# A nanobody against a DUF3805 domain-containing protein

The target is a DUF3805 domain-containing protein from Pseudomonadota, possibly one domain of a longer chain. The site spans several strands, a helix and neighbouring loops.

Target sequence: MSILETEWWSLALPPEWWAESEEESILVGDHDGVGCIEISTLHKETGEFDPVTVEQIVREESEPEQVWNAASLAEFKGLTSSYVAEDAAIREWYVARGAMLLFVTYSCEVENRGMDDAAVDEILDTLVAL

Starting nanobody: DVQLVESGGGLVQPGGSLRLSCAASGDTSNIRRMGWYRQAPGKQRELVATIFKKGIKIYADSVKGRFTISRDNAKNTVYLQMNSLRPEDTAVYYCNALVREQPLISRDYWGQGTLVTVSS

Structure prediction before any mutation:
């Protein structure tokens, strides 16, 4: 178990998962190469991302038919959706806490769909705002 | 791949105005949002403003009412109109774009920065 710590949040990673940090984007992947989590951060110095703003962003950035459900990733709250596109299985989250909005995606090849779900859920539930 | 080139920085007196431009080139069809961050000496980089693909705008509280972000979709260019400039606005301003690469993964791209100095 290792801790990935960024300027604004941290995650706990199982031994088989790795992380690569590039400023506002973090890539987290399984050593076996099945799938990848990417986390993008939008952080204001002050203020908040309220639920109405999160919903507006999601509505503007998604297809009208895309189904979104309430979700939490630890203390971050917002919306999640999952779908298959082209040859990939995708899970998306837009979640916020205070002045921080996270856009999280997990993706893998469609034939690997579901293989990482439990691990991904467990990893993302370790998110801590710093 | 996306490349971002900023322009429009410079020296200006307090109360003055500047307009920054950021031109995006390369594979720009899947840009989800573009925006501006700034970094003053000895400080962390902070969000200034961002504009989402369909026009939602988010501003830092410190610039709200003074700065306006806008986009020209035909030119893949984002602008930051900075009015009523103050010495504390002095910083290197960086353009940022979040791009959805292959339908699955979003990635941040950054420009090299343009210096804004507000000084009498």
């Amino acid at each position: 178990m290792s801790i990935l710590e960024t300027e604004w949040w941290s995650l706990a990673l199982p031994p088989e998962w790795w992380a690569e940090s590039e400023e506002e984007s973090i890539l987290v992947g399984d050593h076996d190469g099945v799938g990848c989590i990417e986390i993008s951060t939008l952080h204001k110095e002050t203020g908040e991302f309220d639920p109405v703003t999160v919903e507006q962003i999601v509505r503007e950035e998604s297809e009208p038919e895309q189904v979104w459900n309430a979700a939490s990733l630890a203390e971050f709250k917002g919306l999640t959706s999952s779908y298959v596109a082209e040859d990939a299985a995708i899970r998306e989250w837009y979640v916020a806490r205070g002045a921080m909005l996270l856009f999280v995606t997990y993706s893998c090849e469609v034939e690997n769909r579901g293989m990482d779900d439990a691990a991904v859920d467990e990893i993302l539930d370790t998110l801590v705002a710093l | 791949d996306v490349q971002l080139v900023e322009s429009g920085g410079g020296l200006v007196q307090p109360g003055g105005s500047l307009r920054l431009s950021c031109a995006a080139s390369g594979d720009t069809s899947n840009i989800r949002r573009m925006g501006w961050y700034r970094q003053a000496p000895g400080k962390q980089r902070e969000l200034v403003a961002t504009i989402f693909k369909k026009g939602i705008k988010i501003y830092a509280d410190s610039v709200k009412g003074r700065f306006t972000i806008s986009r020209d979709n035909a030119k893949n260019t984002v602008y930051l109109q900075m009015n009523s400039l103050r010495p504390e606005d002095t910083a290197v301003y960086y353009c940022n774009a979040l791009v959805r690469e292959q339908p699955l993964i979003s990635r941040d791209y950054w420009g090299q920065g343009t210096l804004v100095t507000v000084s009498s």

Residues are numbered sequentially along each chain, not by an antibody scheme. All structures, and all gains, losses and ties in affinity, are computed rather than measured. Each design modifies the current lead, initially the starting nanobody.

## CDR2 and CDR3 across the helix and strands

In silico, Lys53Arg + Ile56Phe should raise affinity. The starting nanobody cannot be placed reliably, but now Phe56 in CDR2 lies against the target helix at Gln56 and Glu60, while Arg53 grazes Glu60. The ring plausibly helps seat the loop, although neither replacement is tested alone. This becomes the current lead.

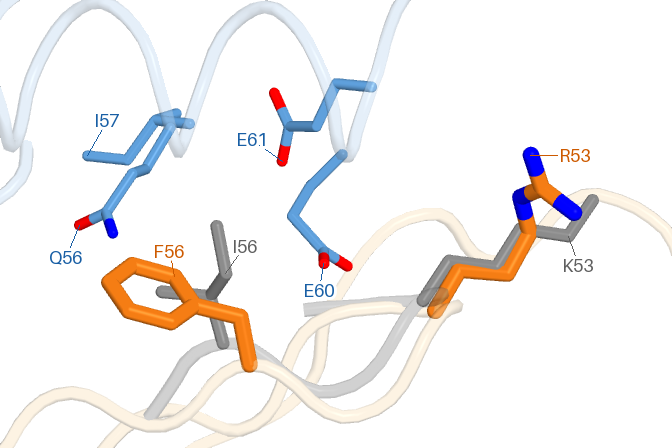
Lys53Arg + Ile56Phe near target Gln56, Ile57, Glu60 and Glu61, with old side chains gray, new ones orange and target residues blue. Dashes in these pictures mark polar contacts in a single prediction; the description keeps to bonds found in a majority of the models.

With Phe56Tyr + Ser106Val + Arg107Lys in place, predicted binding is far weaker than the current lead's. Beforehand, Phe56 rests on the helix, while in CDR3 Ser106 meets target Phe103 and Arg107 brushes target Ser25 and Glu38. Afterwards there is no dependable pose to show which replacement hurts, and all are dropped.

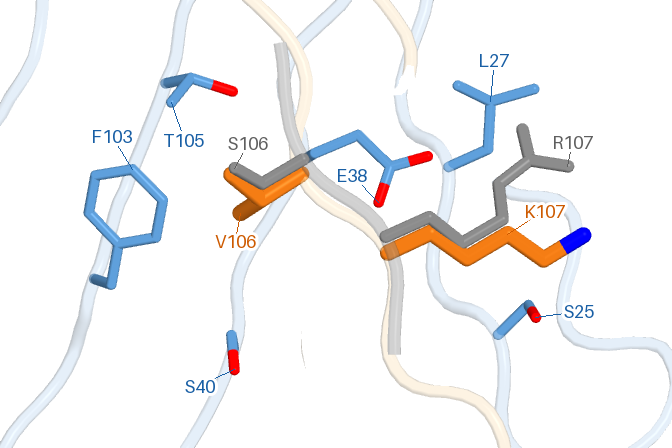
Ser106Val + Arg107Lys, overlaid on the earlier pose, near target Ser25, Glu38 and Phe103.

Within CDR3, Leu98Phe increases predicted affinity. Leucine contacts target Phe103; phenylalanine keeps that contact and also reaches Ser40, probably covering the strands more fully. Elsewhere, binder Gln44 and Asp61 gain hydrogen bonds to target Glu7 and Thr46, while binder Tyr37 loses contacts. Phe98 is carried forward.

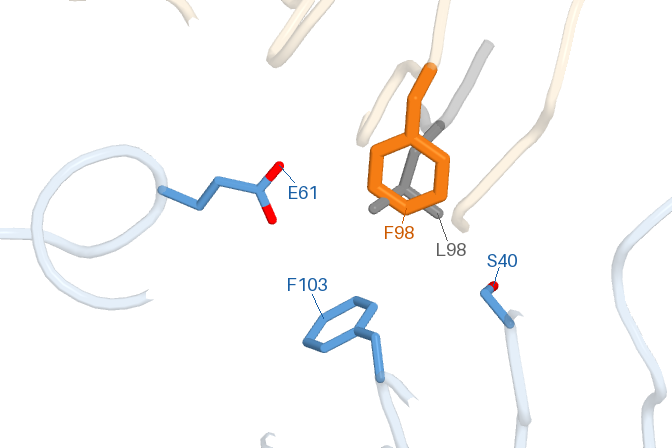
Leu98Phe beside target Ser40, Glu61 and Phe103.

## CDR1 and CDR2 along the helix

By calculation, Arg33Ile should lower affinity sharply. Arg33 in CDR1 forms a salt bridge with target Glu61, which isoleucine cannot do, and the binder no longer settles into a credible position. The arginine stays.

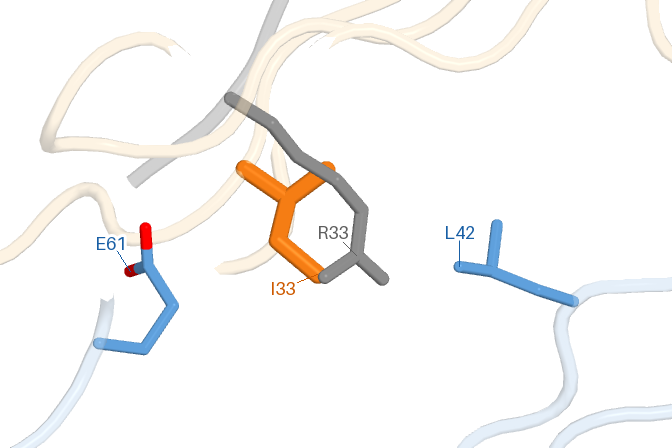
Arg33Ile beside target Leu42 and Glu61.

With Phe52Ile + Phe56His + Ser106Met, the modelled nanobody engages the target far worse. In the current lead, Phe52 covers target Ile57, Glu60 and Glu61, Phe56 lies alongside, and Ser106 hydrogen-bonds to target Glu38. The variant has no trustworthy pose and is discarded. Poorer helix packing or loss of the serine hydroxyl could each contribute.

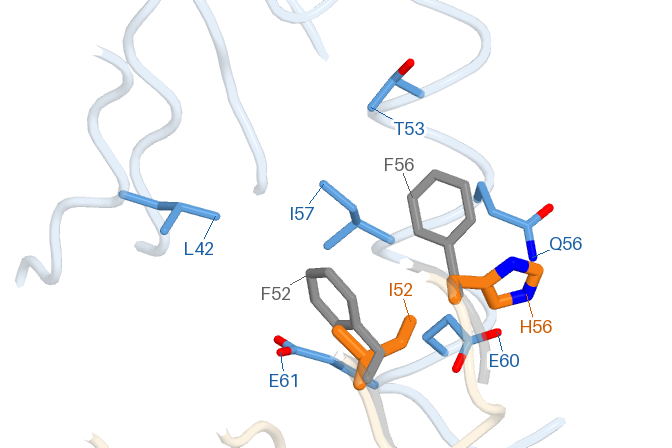
Phe52Ile + Phe56His, overlaid on the earlier pose, near target Gln56, Ile57, Glu60 and Glu61.

The Ile58Leu replacement in CDR2 leaves computed affinity about the same. Isoleucine touches target Ile57, whereas leucine leans on target Phe49, apparently an even exchange of hydrophobic contacts. The current lead keeps Ile58.

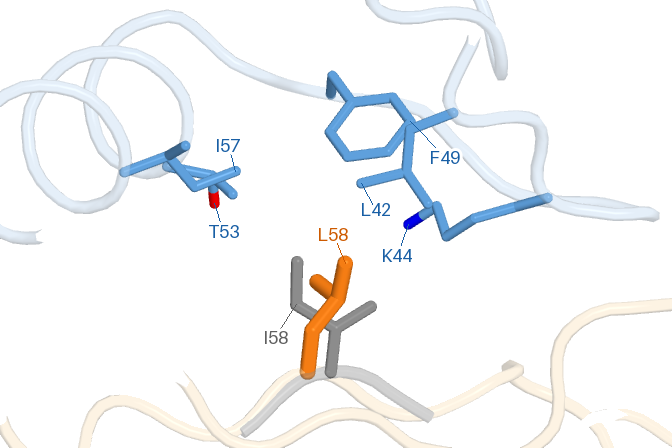
Ile58Leu beside target Phe49 and Ile57.

In the model, Phe56His + Phe98Val + Arg100Phe should greatly reduce affinity. Phe56 spans target Thr53, Gln56, Ile57 and Glu60, Phe98 covers the strands, and Arg100 hydrogen-bonds to target Tyr83 and pairs with Glu92. The replacements shrink both packing groups and remove the charge. No convincing complex remains to separate these effects, and none is kept.

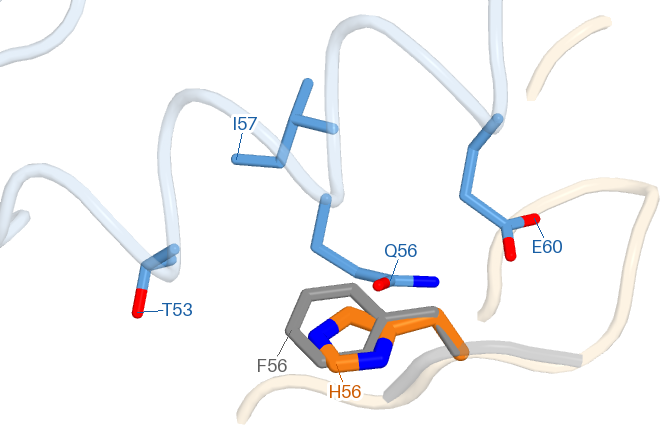
Phe56His, overlaid on the earlier pose, near target Thr53, Gln56, Ile57 and Glu60.

## CDR3 on the strands

With Leu104Gly in place, the nanobody is expected to bind better than the current lead. Leucine sits against target Ser107, whereas glycine makes a backbone hydrogen bond to target Thr105. Removing the side chain probably lets the main chain approach the strand. Binder Arg32 and Arg45 also gain salt bridges to target Glu63 and Glu24, and Gly104 is adopted.

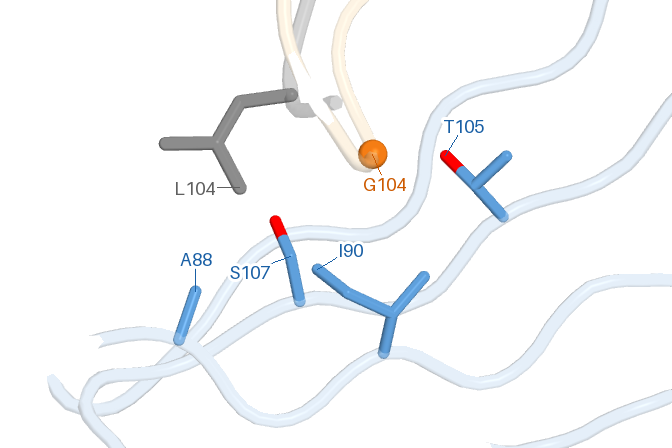
Leu104Gly beside target Ile90, Thr105 and Ser107.

In the same loop, Pro103Phe + Ile105His + Ser106Asn increases predicted affinity. Binder Phe103 retains proline's contacts with target Ala85 and Ile90 and adds Tyr83. Where Ile105 only skims target Glu38, histidine packs against target Cys36 and hydrogen-bonds to Ser107. Asn106 preserves serine's hydrogen bonding to Glu38.

Binder Arg32 also shifts its salt bridge from target Glu63 to Glu61 and picks up target Tyr94 and Phe103. The gain cannot be assigned to one replacement, and all three enter the current lead.

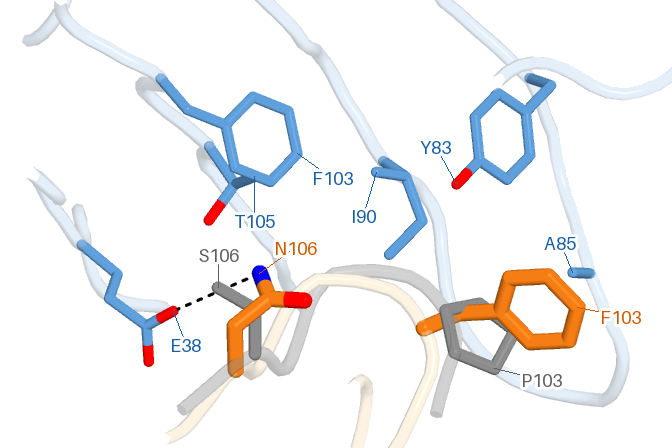
Pro103Phe + Ser106Asn near target Glu38, Tyr83, Ala85 and Ile90.

## The helix glutamates and the patch around target Ile90

Computationally, Arg33Ser should weaken binding severely. Serine makes no lasting target contact, so this position's salt bridge to Glu61 disappears, and neighbouring Arg32 lets go of target Tyr94 and Phe103. Together with the isoleucine result, this suggests that the position needs arginine's reach and charge. Arg33 is retained.

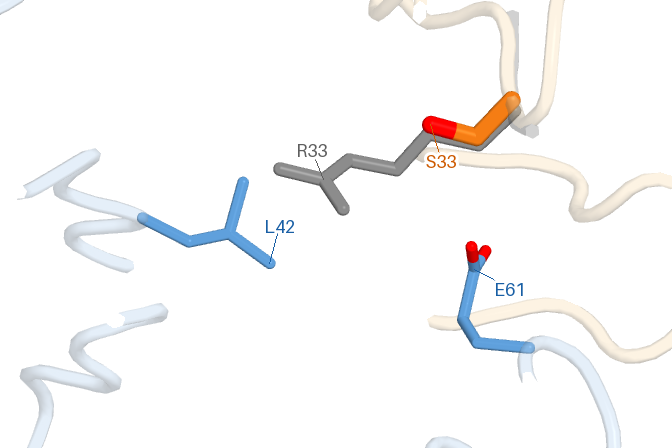
Arg33Ser beside target Leu42 and Glu61.

Carrying Arg33Gly + Phe56Gln + Phe103Asp, the nanobody is predicted to engage the target far worse than the current lead. The design removes a partner for target Glu61 and the rings lying on the helix and the Ile90 patch. Its placement becomes uncertain, and it is set aside.

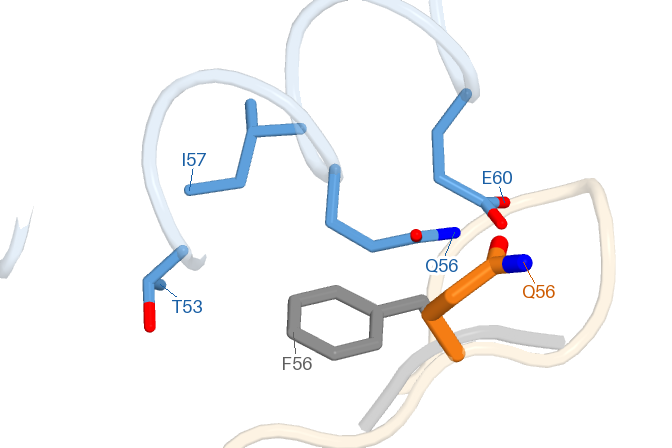
Phe56Gln, overlaid on the earlier pose, near target Thr53, Gln56, Ile57 and Glu60.

Within CDR3, Phe103Leu + Arg107His decreases modelled affinity. Leucine leaves target Tyr83, Ala85 and Ile90 for Ala88 and a backbone hydrogen bond to Ser107, while binder Arg32 loses its salt bridge. Neither side chain at binder position 107 holds a steady contact, so leucine is the likelier cause, though this is unproven. Neither replacement is kept.

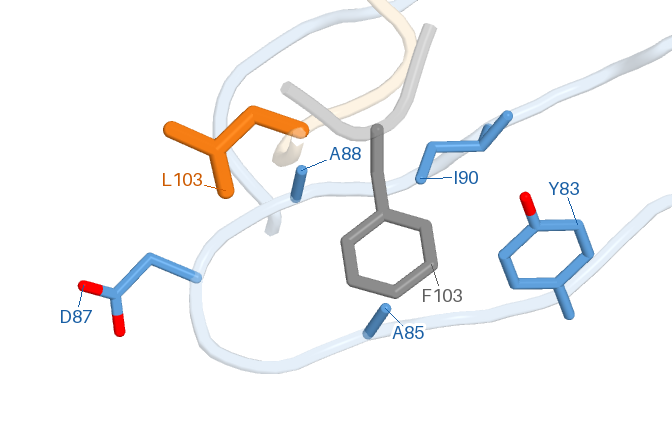
Phe103Leu beside target Tyr83, Ala85, Ala88 and Ile90.

In silico, Arg33Gly + Arg53Ile should cut affinity steeply. Arg53 only brushes target Glu60, Glu61 and Ser62, whereas Arg33 forms its salt bridge. No reliable pose emerges, but the earlier single replacements suggest that losing Arg33 would be enough. The current lead stands.

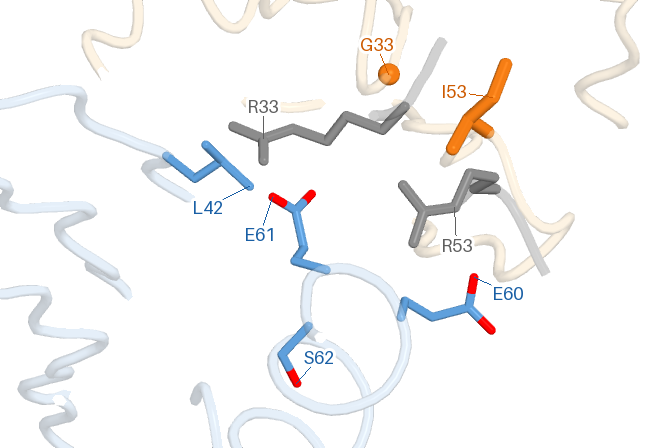
Arg33Gly + Arg53Ile near target Leu42, Glu60, Glu61 and Ser62.

## The CDR3 tip

With Gly104Ser in place, predicted binding is weaker than the current lead's. Glycine's backbone hydrogen bond to target Thr105 gives way to glancing contacts, and binder His105 and Asn106 lose hydrogen bonds to target Ser107 and Glu38. Even a small side chain seems to disturb the loop's fit, so glycine stays.

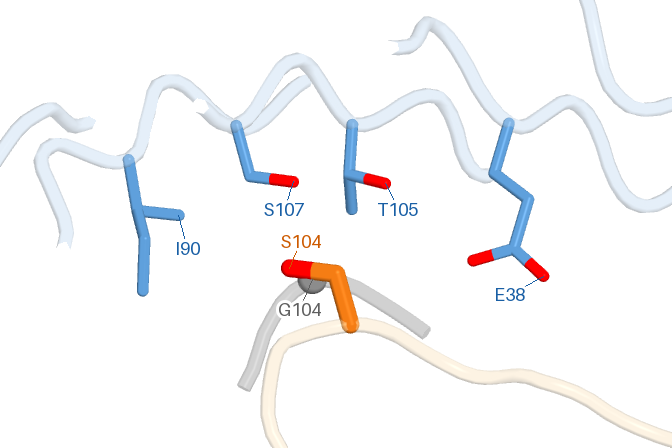
Gly104Ser beside target Glu38, Thr105 and Ser107.

The Arg100Leu + Phe103Val pair leaves expected affinity essentially unchanged. Arg100 by now pairs with target Glu63, and leucine finds no stable partner. Valine gives up target Tyr83 and Ala85 but keeps Ile90 and adds Glu86. Both the salt bridge and the ring appear dispensable, unless the replacements offset each other. The current lead is retained.

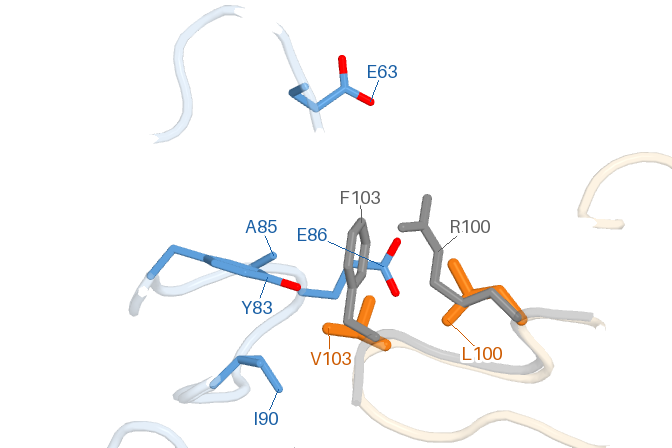
Arg100Leu + Phe103Val near target Glu63, Tyr83, Glu86 and Ile90.

By calculation, Phe103Asp should lower affinity. Phenylalanine's packing on target Tyr83, Ala85 and Ile90 is replaced by marginal contacts, and binder Arg32 loses its salt bridge to target Glu61. A carboxylate probably suits this largely nonpolar patch poorly, especially beside target Glu86. The phenylalanine stays.

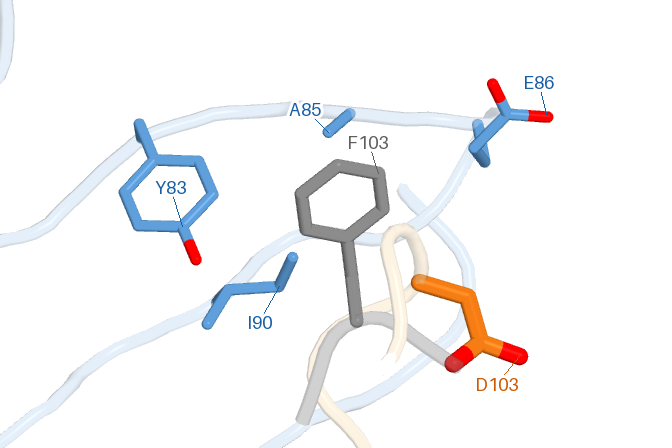
Phe103Asp beside target Tyr83, Ala85, Glu86 and Ile90.

## The whole interface

The best design carries Lys53Arg + Ile56Phe + Leu98Phe + Pro103Phe + Leu104Gly + Ile105His + Ser106Asn. It is predicted to bind far better than the starting nanobody, through a confidently modelled interface.

Final sequence: DVQLVESGGGLVQPGGSLRLSCAASGDTSNIRRMGWYRQAPGKQRELVATIFRKGFKIYADSVKGRFTISRDNAKNTVYLQMNSLRPEDTAVYYCNAFVREQFGHNRDYWGQGTLVTVSS

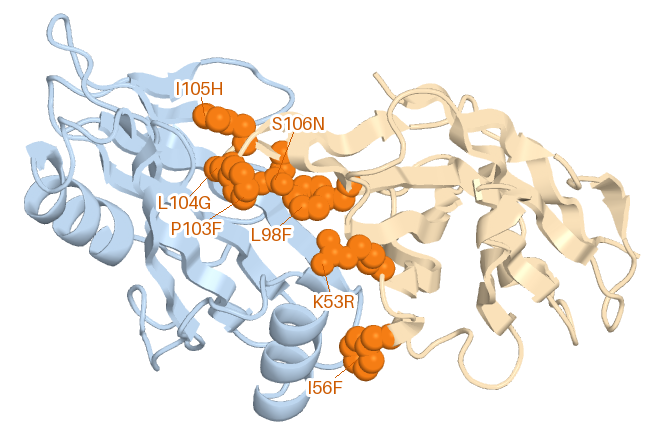
The final complex, with the target pale blue, the binder pale orange and side chains that differ from the start as orange spheres.

Along the target helix, the predictions favor positive charge beside aromatic packing. Binder Arg33 and Arg32 pair with target Glu61, and Arg33 is the clearest requirement. Binder Phe52 and Phe56 cover the surface around target Ile57 and Glu60, although the evidence for them comes from combined replacements. Binder position 58 accepts isoleucine or leucine.

On the strands, they favor phenylalanine at binder position 98 and a nonpolar residue at 103 that stays on target Ile90, as phenylalanine and valine do. Binder Gly104 offers its backbone to target Thr105, while His105 and Asn106 supply hydrogen bonds to target Ser107 and Glu38. The changes to avoid in the binder are removing Arg33, adding a side chain at 104, putting an acid at 103 and, less certainly, making position 56 more polar.